Side-chain changes in a minibinder for a putative bacterial restriction endonuclease domain

Target, from a putative restriction endonuclease domain-containing protein of bacteria: MRPDWVCEVLSPSTARNHRVKKMRVYQRCGVPHYWIVDPEDQTLTVHRWTSEGYLLVLAAERGERVRAEPFGEVELEMDALFGDEAT

Starting binder, 63 residues: SLAAILLAVIRLIRLAIRAVRKGNKKVKEEEEIEEEGVIIYLTAFPDDPDDPDFDIVLTIRRR

Computed backbone of the complex, before any changes:
């Protein structure tokens, strides 16, 4: 069963090795949209599937307002993800 | 529509961030956006029982 969107929220200590394995699985399955949220760095990276590999289409950090695929019609405030004071 | 899905995604990502900060591997959630025909799943993903750490993975599937 293939999801239409996957987001990984990283833990502090294991993200690098598991991320490579998971990205390879998602690429093989053709998952169209793939997000990586790093709570330590307070960043979001958005990837779009292509047959040649995932294309990084957005990198954003706390304090920014972005339009992130597949939700590009709606503005996302990064503080809504990471900042307690923004809510 | 997309706004409703994104609001749910934001809420679940915030839950996931809290879970990883606390080391909570037992987190599982399911939220259905009925008017969009989608379900959002949230679960911890350990791939090795000897590994003390985990990531949280969110997925969207069509009903």
């Amino acid at each position: 069963m293939r999801p239409d969107w996957v987001c990984e929220v990283l833990s502090p200590s294991t993200a690098r090795n598991h991320r490579v394995k998971k990205m390879r699985v998602y690429q093989r399955c053709g998952v169209p949209h793939y997000w990586i949220v790093d709570p330590e760095d307070q960043t979001l990276t958005v990837h779009r599937w292509t047959s040649e590999g995932y294309l990084l289409v957005l990198a954003a950090e706390r304090g920014e307002r972005v339009r992130a695929e597949p939700f590009g019609e709606v503005e996302l405030e990064m503080d809504a993800l990471f900042g307690d004071e923004a809510t | 529509s997309l706004a409703a899905i994104l609001l749910a995604v934001i809420r679940l990502i915030r839950l996931a961030i809290r879970a990883v900060r606390k080391g909570n591997k037992k987190v599982k959630e399911e939220e259905e956006i009925e008017e969009e025909g989608v379900i959002i799943y949230l679960t911890a993903f350990p791939d090795d029982p000897d590994d003390p750490d985990f990531d949280i993975v969110l997925t969207i599937r069509r009903r």

The site combined an exposed strand edge with a hydrophobic patch. The binder's third strand paired with the target's Asp4 to Val9 through backbone hydrogen bonds, while its first helix covered the target's Trp5, Trp35, Val37, Phe71, Leu76 and Leu81. Nearby, binder loop and strand residues met the target's polar Ser11, Ser13, His18 and Lys22. Every structure and every effect on binding described here was predicted by computer, and none was measured.

1. A16W+F45S+D47S+T59F was computed to be strongly unfavorable, so the starting binder remained the working design. In the binder's helix, Ala16 had rested against the target's Val9, whereas tryptophan found no lasting partner, perhaps for lack of room. Binder Ser45 replaced a nonpolar contact with the target's Lys22 by hydrogen bonds, and Phe59 added the target's Val6, but these gains did not rescue the combination.

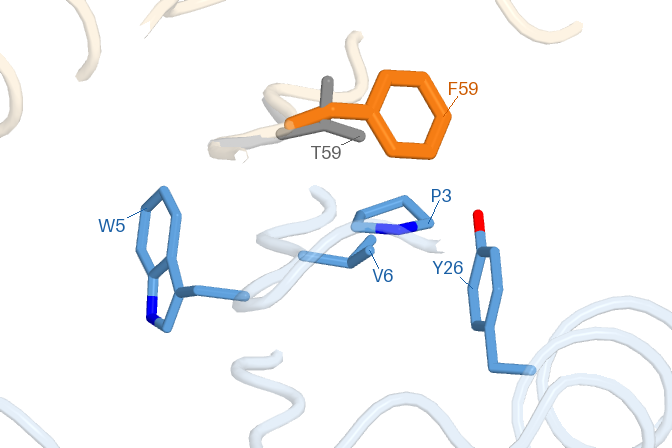
T59F near the target's Pro3, Trp5 and Val6, with the old side chain in gray, the new one in orange and target residues in blue. These views use one predicted model apiece and draw its polar contacts as dashes; the text goes by what most predictions agree on, which may be fewer bonds.

2. I10L+R14L+L58M+I60V came out unfavorable in the computation. Binder Arg14 had formed a hydrogen bond to the backbone of the target's Ala80 and a salt bridge with its Asp84, and a leucine side chain can make neither. Binder Leu10 also lost the target's Ala80. Since the changes at 58 and 60 preserved the strand pairing, the helix seems the likelier source of the cost.

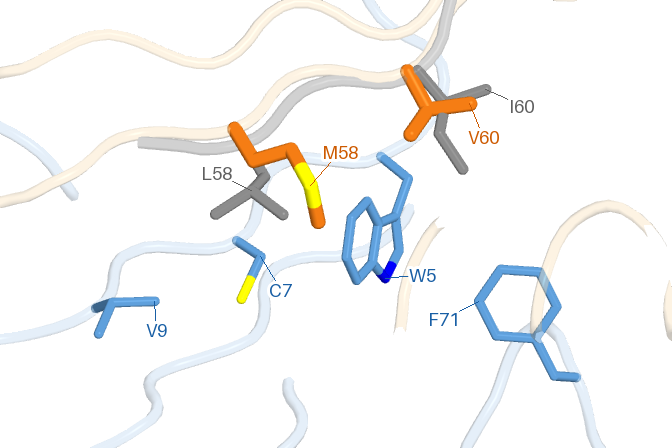
I60V and L58M beside the target's Trp5, Cys7 and Phe71.

3. For I5L+I13K+I60E the computed effect was strongly unfavorable, and no reliable bound arrangement emerged. Binder Ile13 had sat among the target's Cys7, Trp35, Val37 and Leu81, and Ile60 had lain against the target's Trp5. Burying charges on such surfaces costs hydration without offering a counter-charge, a plausible explanation, although there were no new contacts to check.

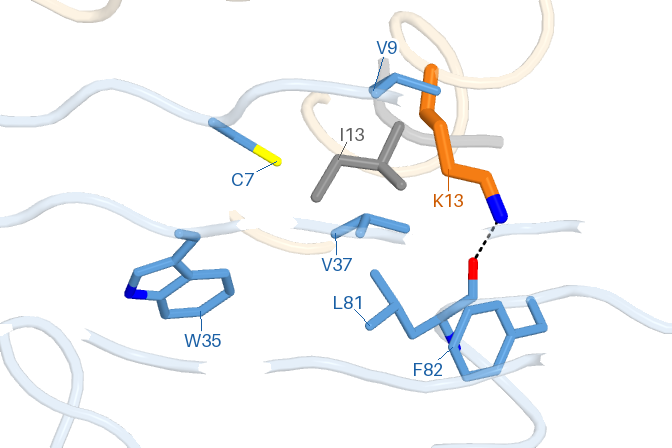
I13K among the target's Cys7, Trp35, Val37 and Leu81.

4. L2I+L58I+T59E+R61F was computed to be favorable and became the working design. On the binder's pairing strand, Phe61 added the target's Arg2 to existing contacts with Met1 and Pro3, and Glu59 reached the target's Val6. Binder Ile58 kept its hold on the target's Trp5 and Cys7, with a beta-branched side chain that suits strands. In the helix, Ile2 met the target's Phe71 instead of Glu73. Broader coverage may have helped, though no change was isolated.

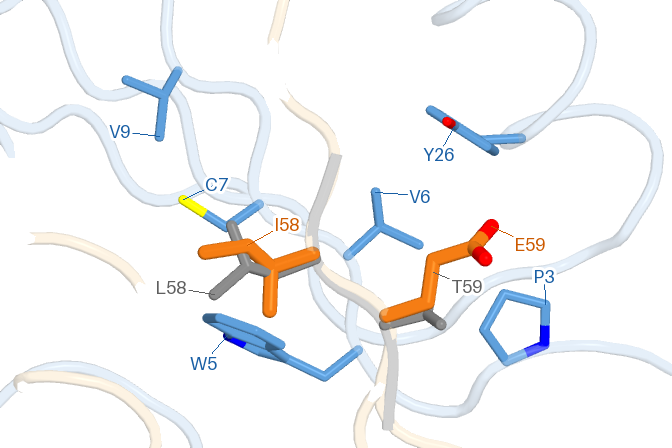
L58I and T59E along the target's Pro3, Trp5, Val6 and Cys7.

5. The model computed I2S+R14I+P46L+V57W to be unfavorable. Binder Trp57 spread over the target's Val6, Glu8, Lys22, Tyr26 and Tyr34, far beyond valine's reach. However, Ser2 traded the target's Phe71 for a hydrogen bond to Glu73, Ile14 lost the bond to the target's Ala80 backbone, and Leu46 stayed off the interface. More contact at one position did not guarantee a better design.

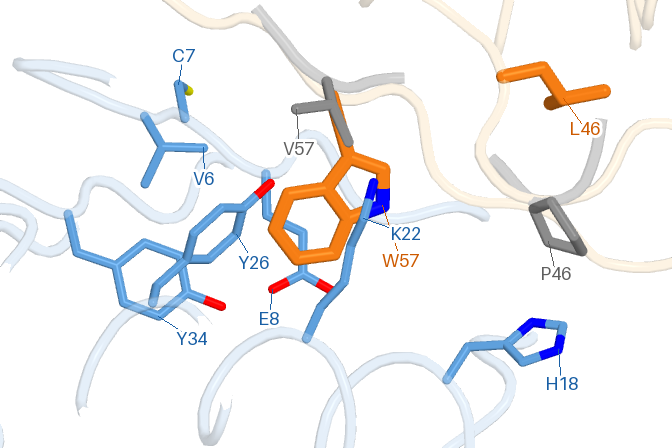
V57W and P46L with the target's Val6, Glu8, Lys22 and Tyr26.

6. V20I+F45E+I56V was computed to be favorable, and all three changes were carried forward. Binder Phe45 had merely leaned on the target's Lys22, while glutamate formed a salt bridge with it. Binder Ile20 retained the target's Val9 and Ser11, and Val56 retained backbone pairing with that same Val9. The charge pair was the clearest difference, although the conservative changes may also have contributed.

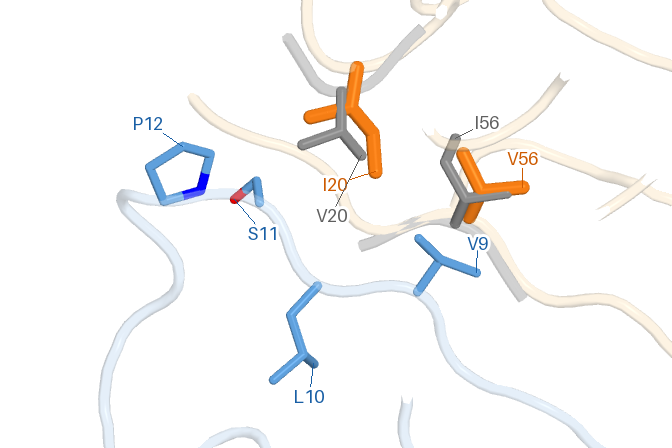
V20I and I56V near the target's Val9, Leu10 and Ser11.

7. With I13W+V56Q+V57M the computed result was strongly unfavorable, and the binder could not be placed with confidence. Tryptophan is hydrophobic, but may have been too bulky for the patch that binder Ile13 occupied. The binder's pairing strand also lost two valines, which favor strand structure. The two explanations could not be separated.

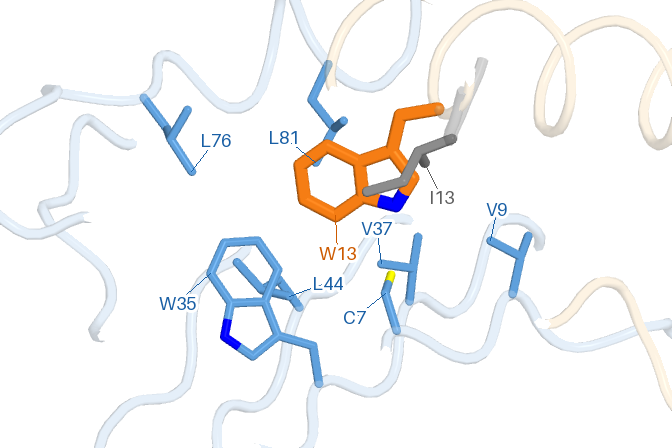
I13W against the target's Cys7, Trp35, Val37 and Leu81.

8. V9N+D51S+E59Y+F61V was also computed to be strongly unfavorable. Binder Val9 had bridged the target's Trp5 and Phe71, whereas polar asparagine kept only Trp5. Shortening binder Phe61 to valine gave up the target's Arg2 and Pro3. These losses probably outweighed a new hydrogen bond from binder Ser51 to the target's Ser13, while Tyr59 kept glutamate's partners.

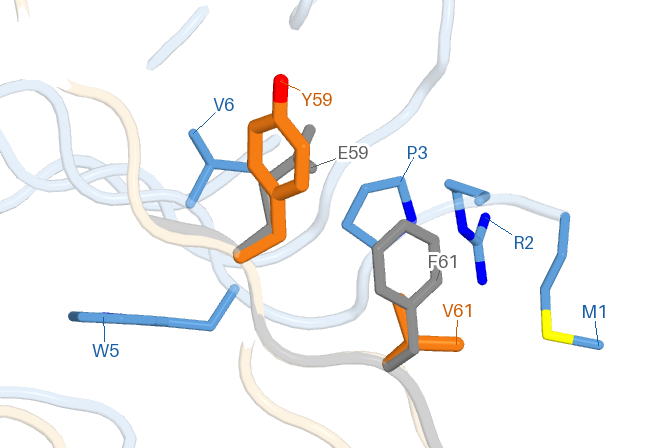
E59Y and F61V beside the target's Met1, Arg2, Pro3 and Val6.

9. A16L+E45A+I58E proved strongly unfavorable in the model, and the binder shifted on the target. Binder Ile58 had covered the target's Trp5 and paired with Cys7; Glu58 instead lay by the target's Val25 and formed a salt bridge with Arg28. A charge at this hydrophobic strand position may have driven the move. Binder Ala45 also lost the salt bridge to the target's Lys22, and Leu16 only grazed the target's Val9.

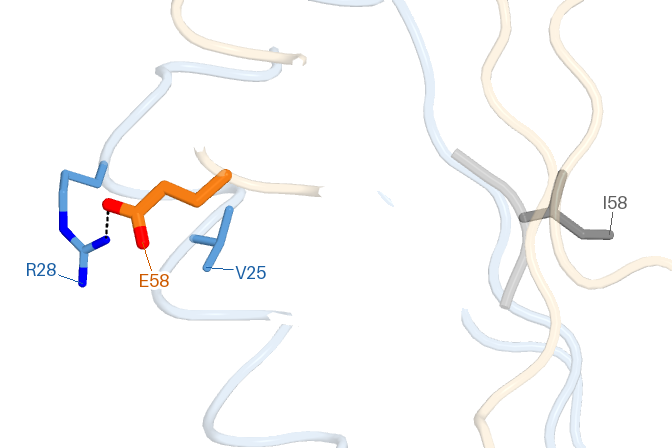
I58E with the target's Val25 and Arg28, the old binder superimposed on the new pose.

10. A3L+I17R+E35R+D47H was computed to be favorable and gave the next working design. Binder Arg17 kept isoleucine's contacts with the target's Pro39 and Phe82 and added hydrogen bonds to the backbone of Leu81 and Gly83. Arginine can suit the rim of a hydrophobic patch, having a nonpolar stem and a polar tip. Binder Leu3 settled against the target's Val74 and His47 reached the target's Thr14, while Arg35 made no lasting contact. The credit belongs to the set.

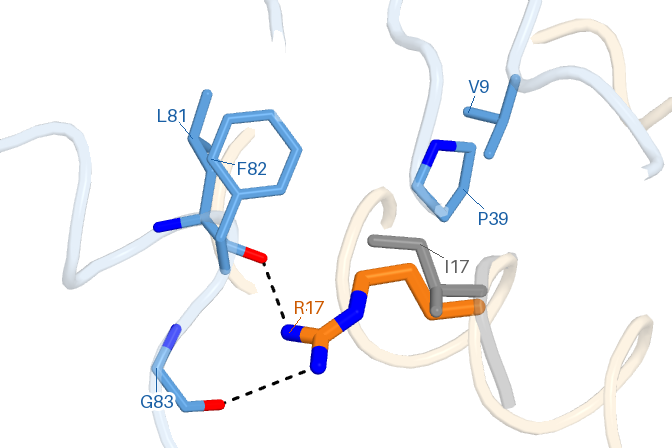
I17R beside the target's Pro39, Leu81, Phe82 and Gly83.

11. The computed effect of V9A+I13L+R14K+D53G was strongly unfavorable. Binder Leu13 retained only the target's Val37 from the patch isoleucine had filled, suggesting that shape mattered as well as hydrophobicity. Binder Ala9 fell short of the target's Phe71, Lys14 lost the backbone bonds to the target's Ala80 and Asp84, and Gly53 lost the bond to the target's Ser13.

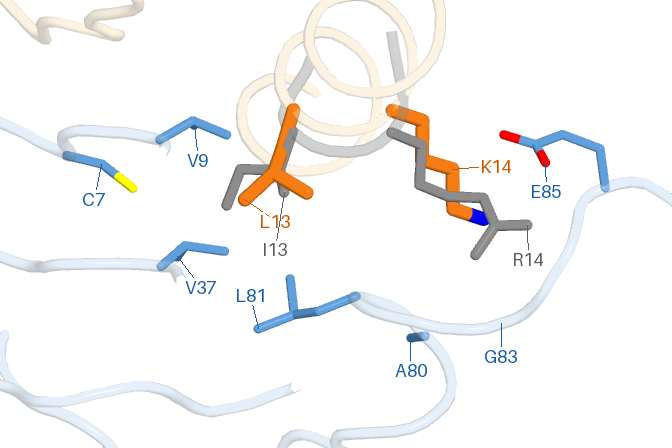
I13L and R14K near the target's Cys7, Val37, Ala80 and Leu81.

12. V9L+V56W+V57M was computed to be strongly unfavorable, although the changed positions kept their main contacts. Binder Leu9 still met the target's Trp5 and Phe71, Trp56 still paired with the target strand, and Met57 lay against the target's Glu8 and Tyr26. Binder Ile13, however, lost the target's Val9 and Trp35. Added bulk may have disturbed the helix's seating, but the contacts explain little.

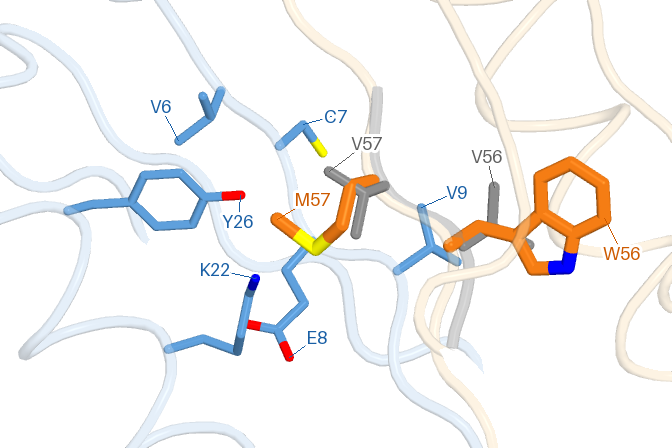
V57M and V56W along the target's Glu8, Val9 and Tyr26.

13. I5E+E59D+I60L registered as strongly unfavorable in the computation. Binder Glu5 put a charge beside the target's Phe71, where isoleucine had offered a nonpolar surface. Binder Asp59 exchanged the target's Val6 for Pro3, and Leu60 kept its pairing while adding Phe71. Elsewhere, binder Glu45 lost its salt bridge to the target's Lys22. That loss or the poorly placed charge could have contributed.

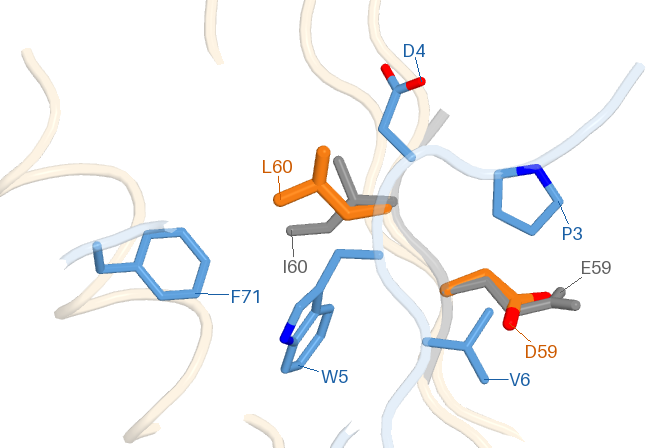
I60L and E59D near the target's Pro3, Trp5, Val6 and Phe71.

14. I10L+R14I+D53Q+F54T was computed to be unfavorable. As in variant 2, binder Leu10 lost the target's Ala80, and a hydrophobic residue at 14 could not replace arginine's hydrogen bonds to the target backbone. Binder Gln53 gave up the bond to the target's Ser13, though Asp51 gained one, and position 54 stayed marginal. The recurring helix losses were the likelier cause.

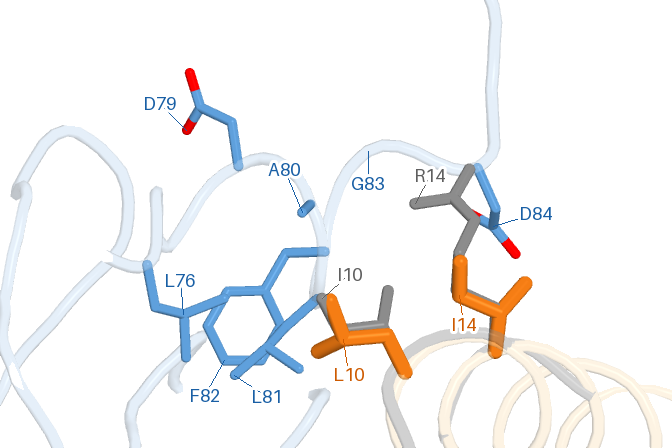
R14I and I10L by the target's Leu76, Ala80, Leu81 and Asp84.

15. For A16G+R17Y+D53S, the model returned an unfavorable result. Binder Gly16 lost the target's Val9, and glycine also tends to destabilize helices. Binder Tyr17 gained the target's Val9 and Val37 and still bonded to the Leu81 backbone, but no longer to Gly83. Binder Ser53 only brushed the target loop around Ser13. Several modest losses may have added up.

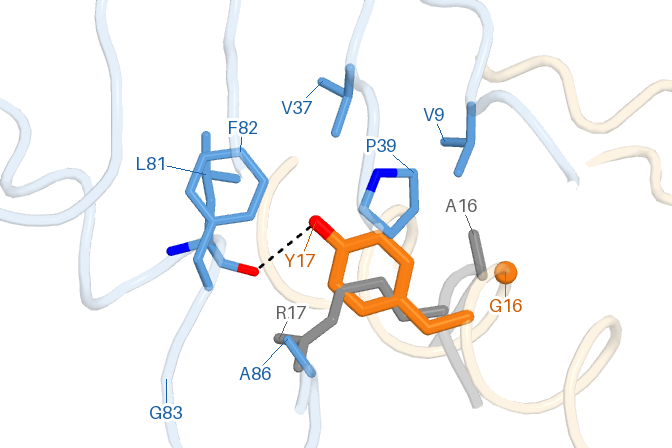
R17Y and A16G with the target's Val9, Val37, Leu81 and Gly83.

16. R17Y+V57I+R62N was computed to be strongly unfavorable. This time binder Tyr17 hydrogen-bonded to the target's Gln42, abandoning the Leu81 and Gly83 backbone. Binder Ile57 touched the target's Glu8, and Asn62 stayed against the target's Asp4 but could not form a salt bridge. Both variants with Tyr17 fared worse, which hints at a preference for arginine without proving it.

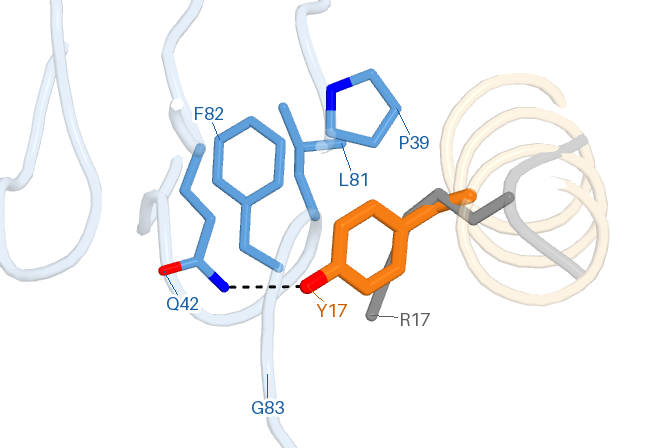
R17Y near the target's Pro39, Gln42, Leu81 and Gly83.

17. R21H+V57I+E59Y+F61M was computed to be about neutral, leaving the working design unchanged. Binder His21 lost the salt bridge to the target's Glu85, apparently at little net cost. Binder Ile57 and Tyr59 both met the target's Val6, and Met61 preserved contact with the target's Met1, Arg2 and Pro3. Set beside Val61 in variant 8, this suggests that reach mattered more than aromaticity there.

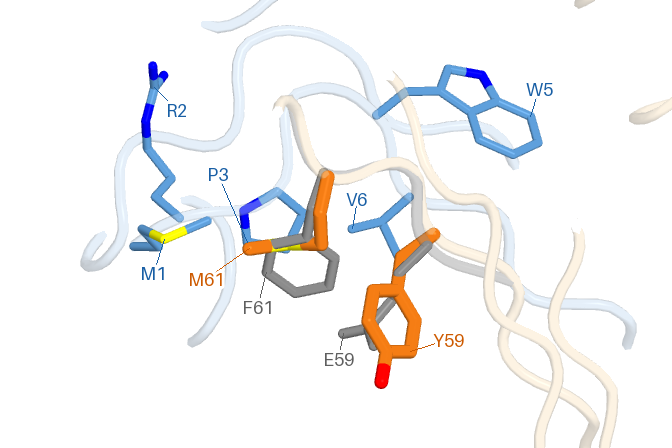
F61M and E59Y beside the target's Met1, Arg2, Pro3 and Val6.

18. I2K+I10V+D53Q+R62K made little computed difference and was not adopted. Binder Lys2 kept the target's Phe71 and Glu73 and added a hydrogen bond to the Pro70 backbone. Binder Val10 lost the target's Leu76 but held Ala80, Gln53 lost the bond to the target's Ser13, and Lys62 touched the target's Asp4 without a salt bridge. Either these losses were minor or Lys2 offset them.

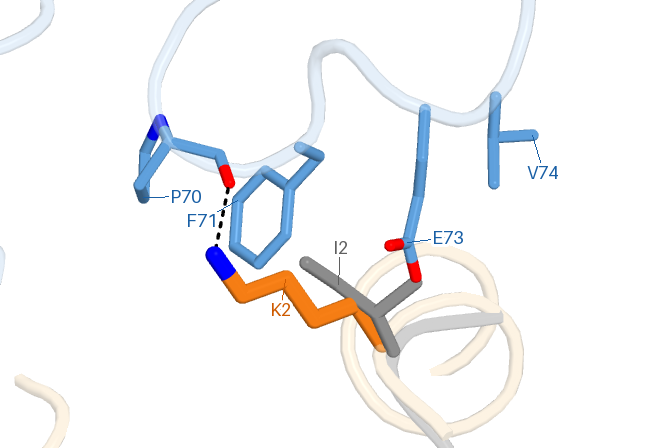
I2K by the target's Pro70, Phe71 and Glu73.

The best design overall was variant 10, which accumulated the changes of variants 4, 6 and 10. It was computed to be much more favorable than the start, with a confidently predicted interface.

Final sequence: SILAILLAVIRLIRLARRAIRKGNKKVKEEEEIEREGVIIYLTAEPHDPDDPDFDVVIEIFRR

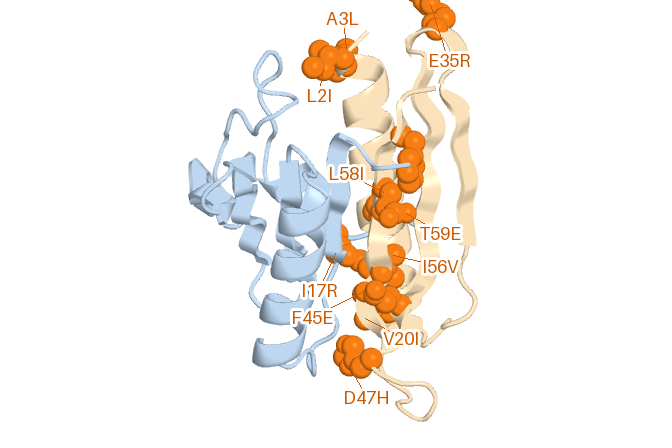
The final complex, with the target in pale blue, the binder in pale orange and side chains that differ from the start as orange spheres.

Because changes always came in groups, the preferences at single positions are inferences. The predictions favored a binder strand paired with the target's Asp4 to Val9, using beta-branched Val56, Ile58 and Ile60, with a long nonpolar side chain at 61 over the target's N-terminus. On the helix they favored closely fitted hydrophobic residues: binder Ile5 and Val9 at the target's Phe71, Ile10 at Ala80 and Leu81, Ile13 among Cys7, Trp35 and Val37, and a small Ala16 against the target's Val9.

At the rim, the predictions favored binder Arg14 and Arg17 bonding to the target backbone from Ala80 to Asp84, and Glu45 facing the target's Lys22. Binder positions 2, 21, 53, 59 and 62 appeared more forgiving. The predictions argued against charges at binder positions 5, 13, 58 and 60, against altering the size or shape of 9, 13 and 16, and against giving up the arginines' backbone hydrogen bonds for hydrophobic bulk.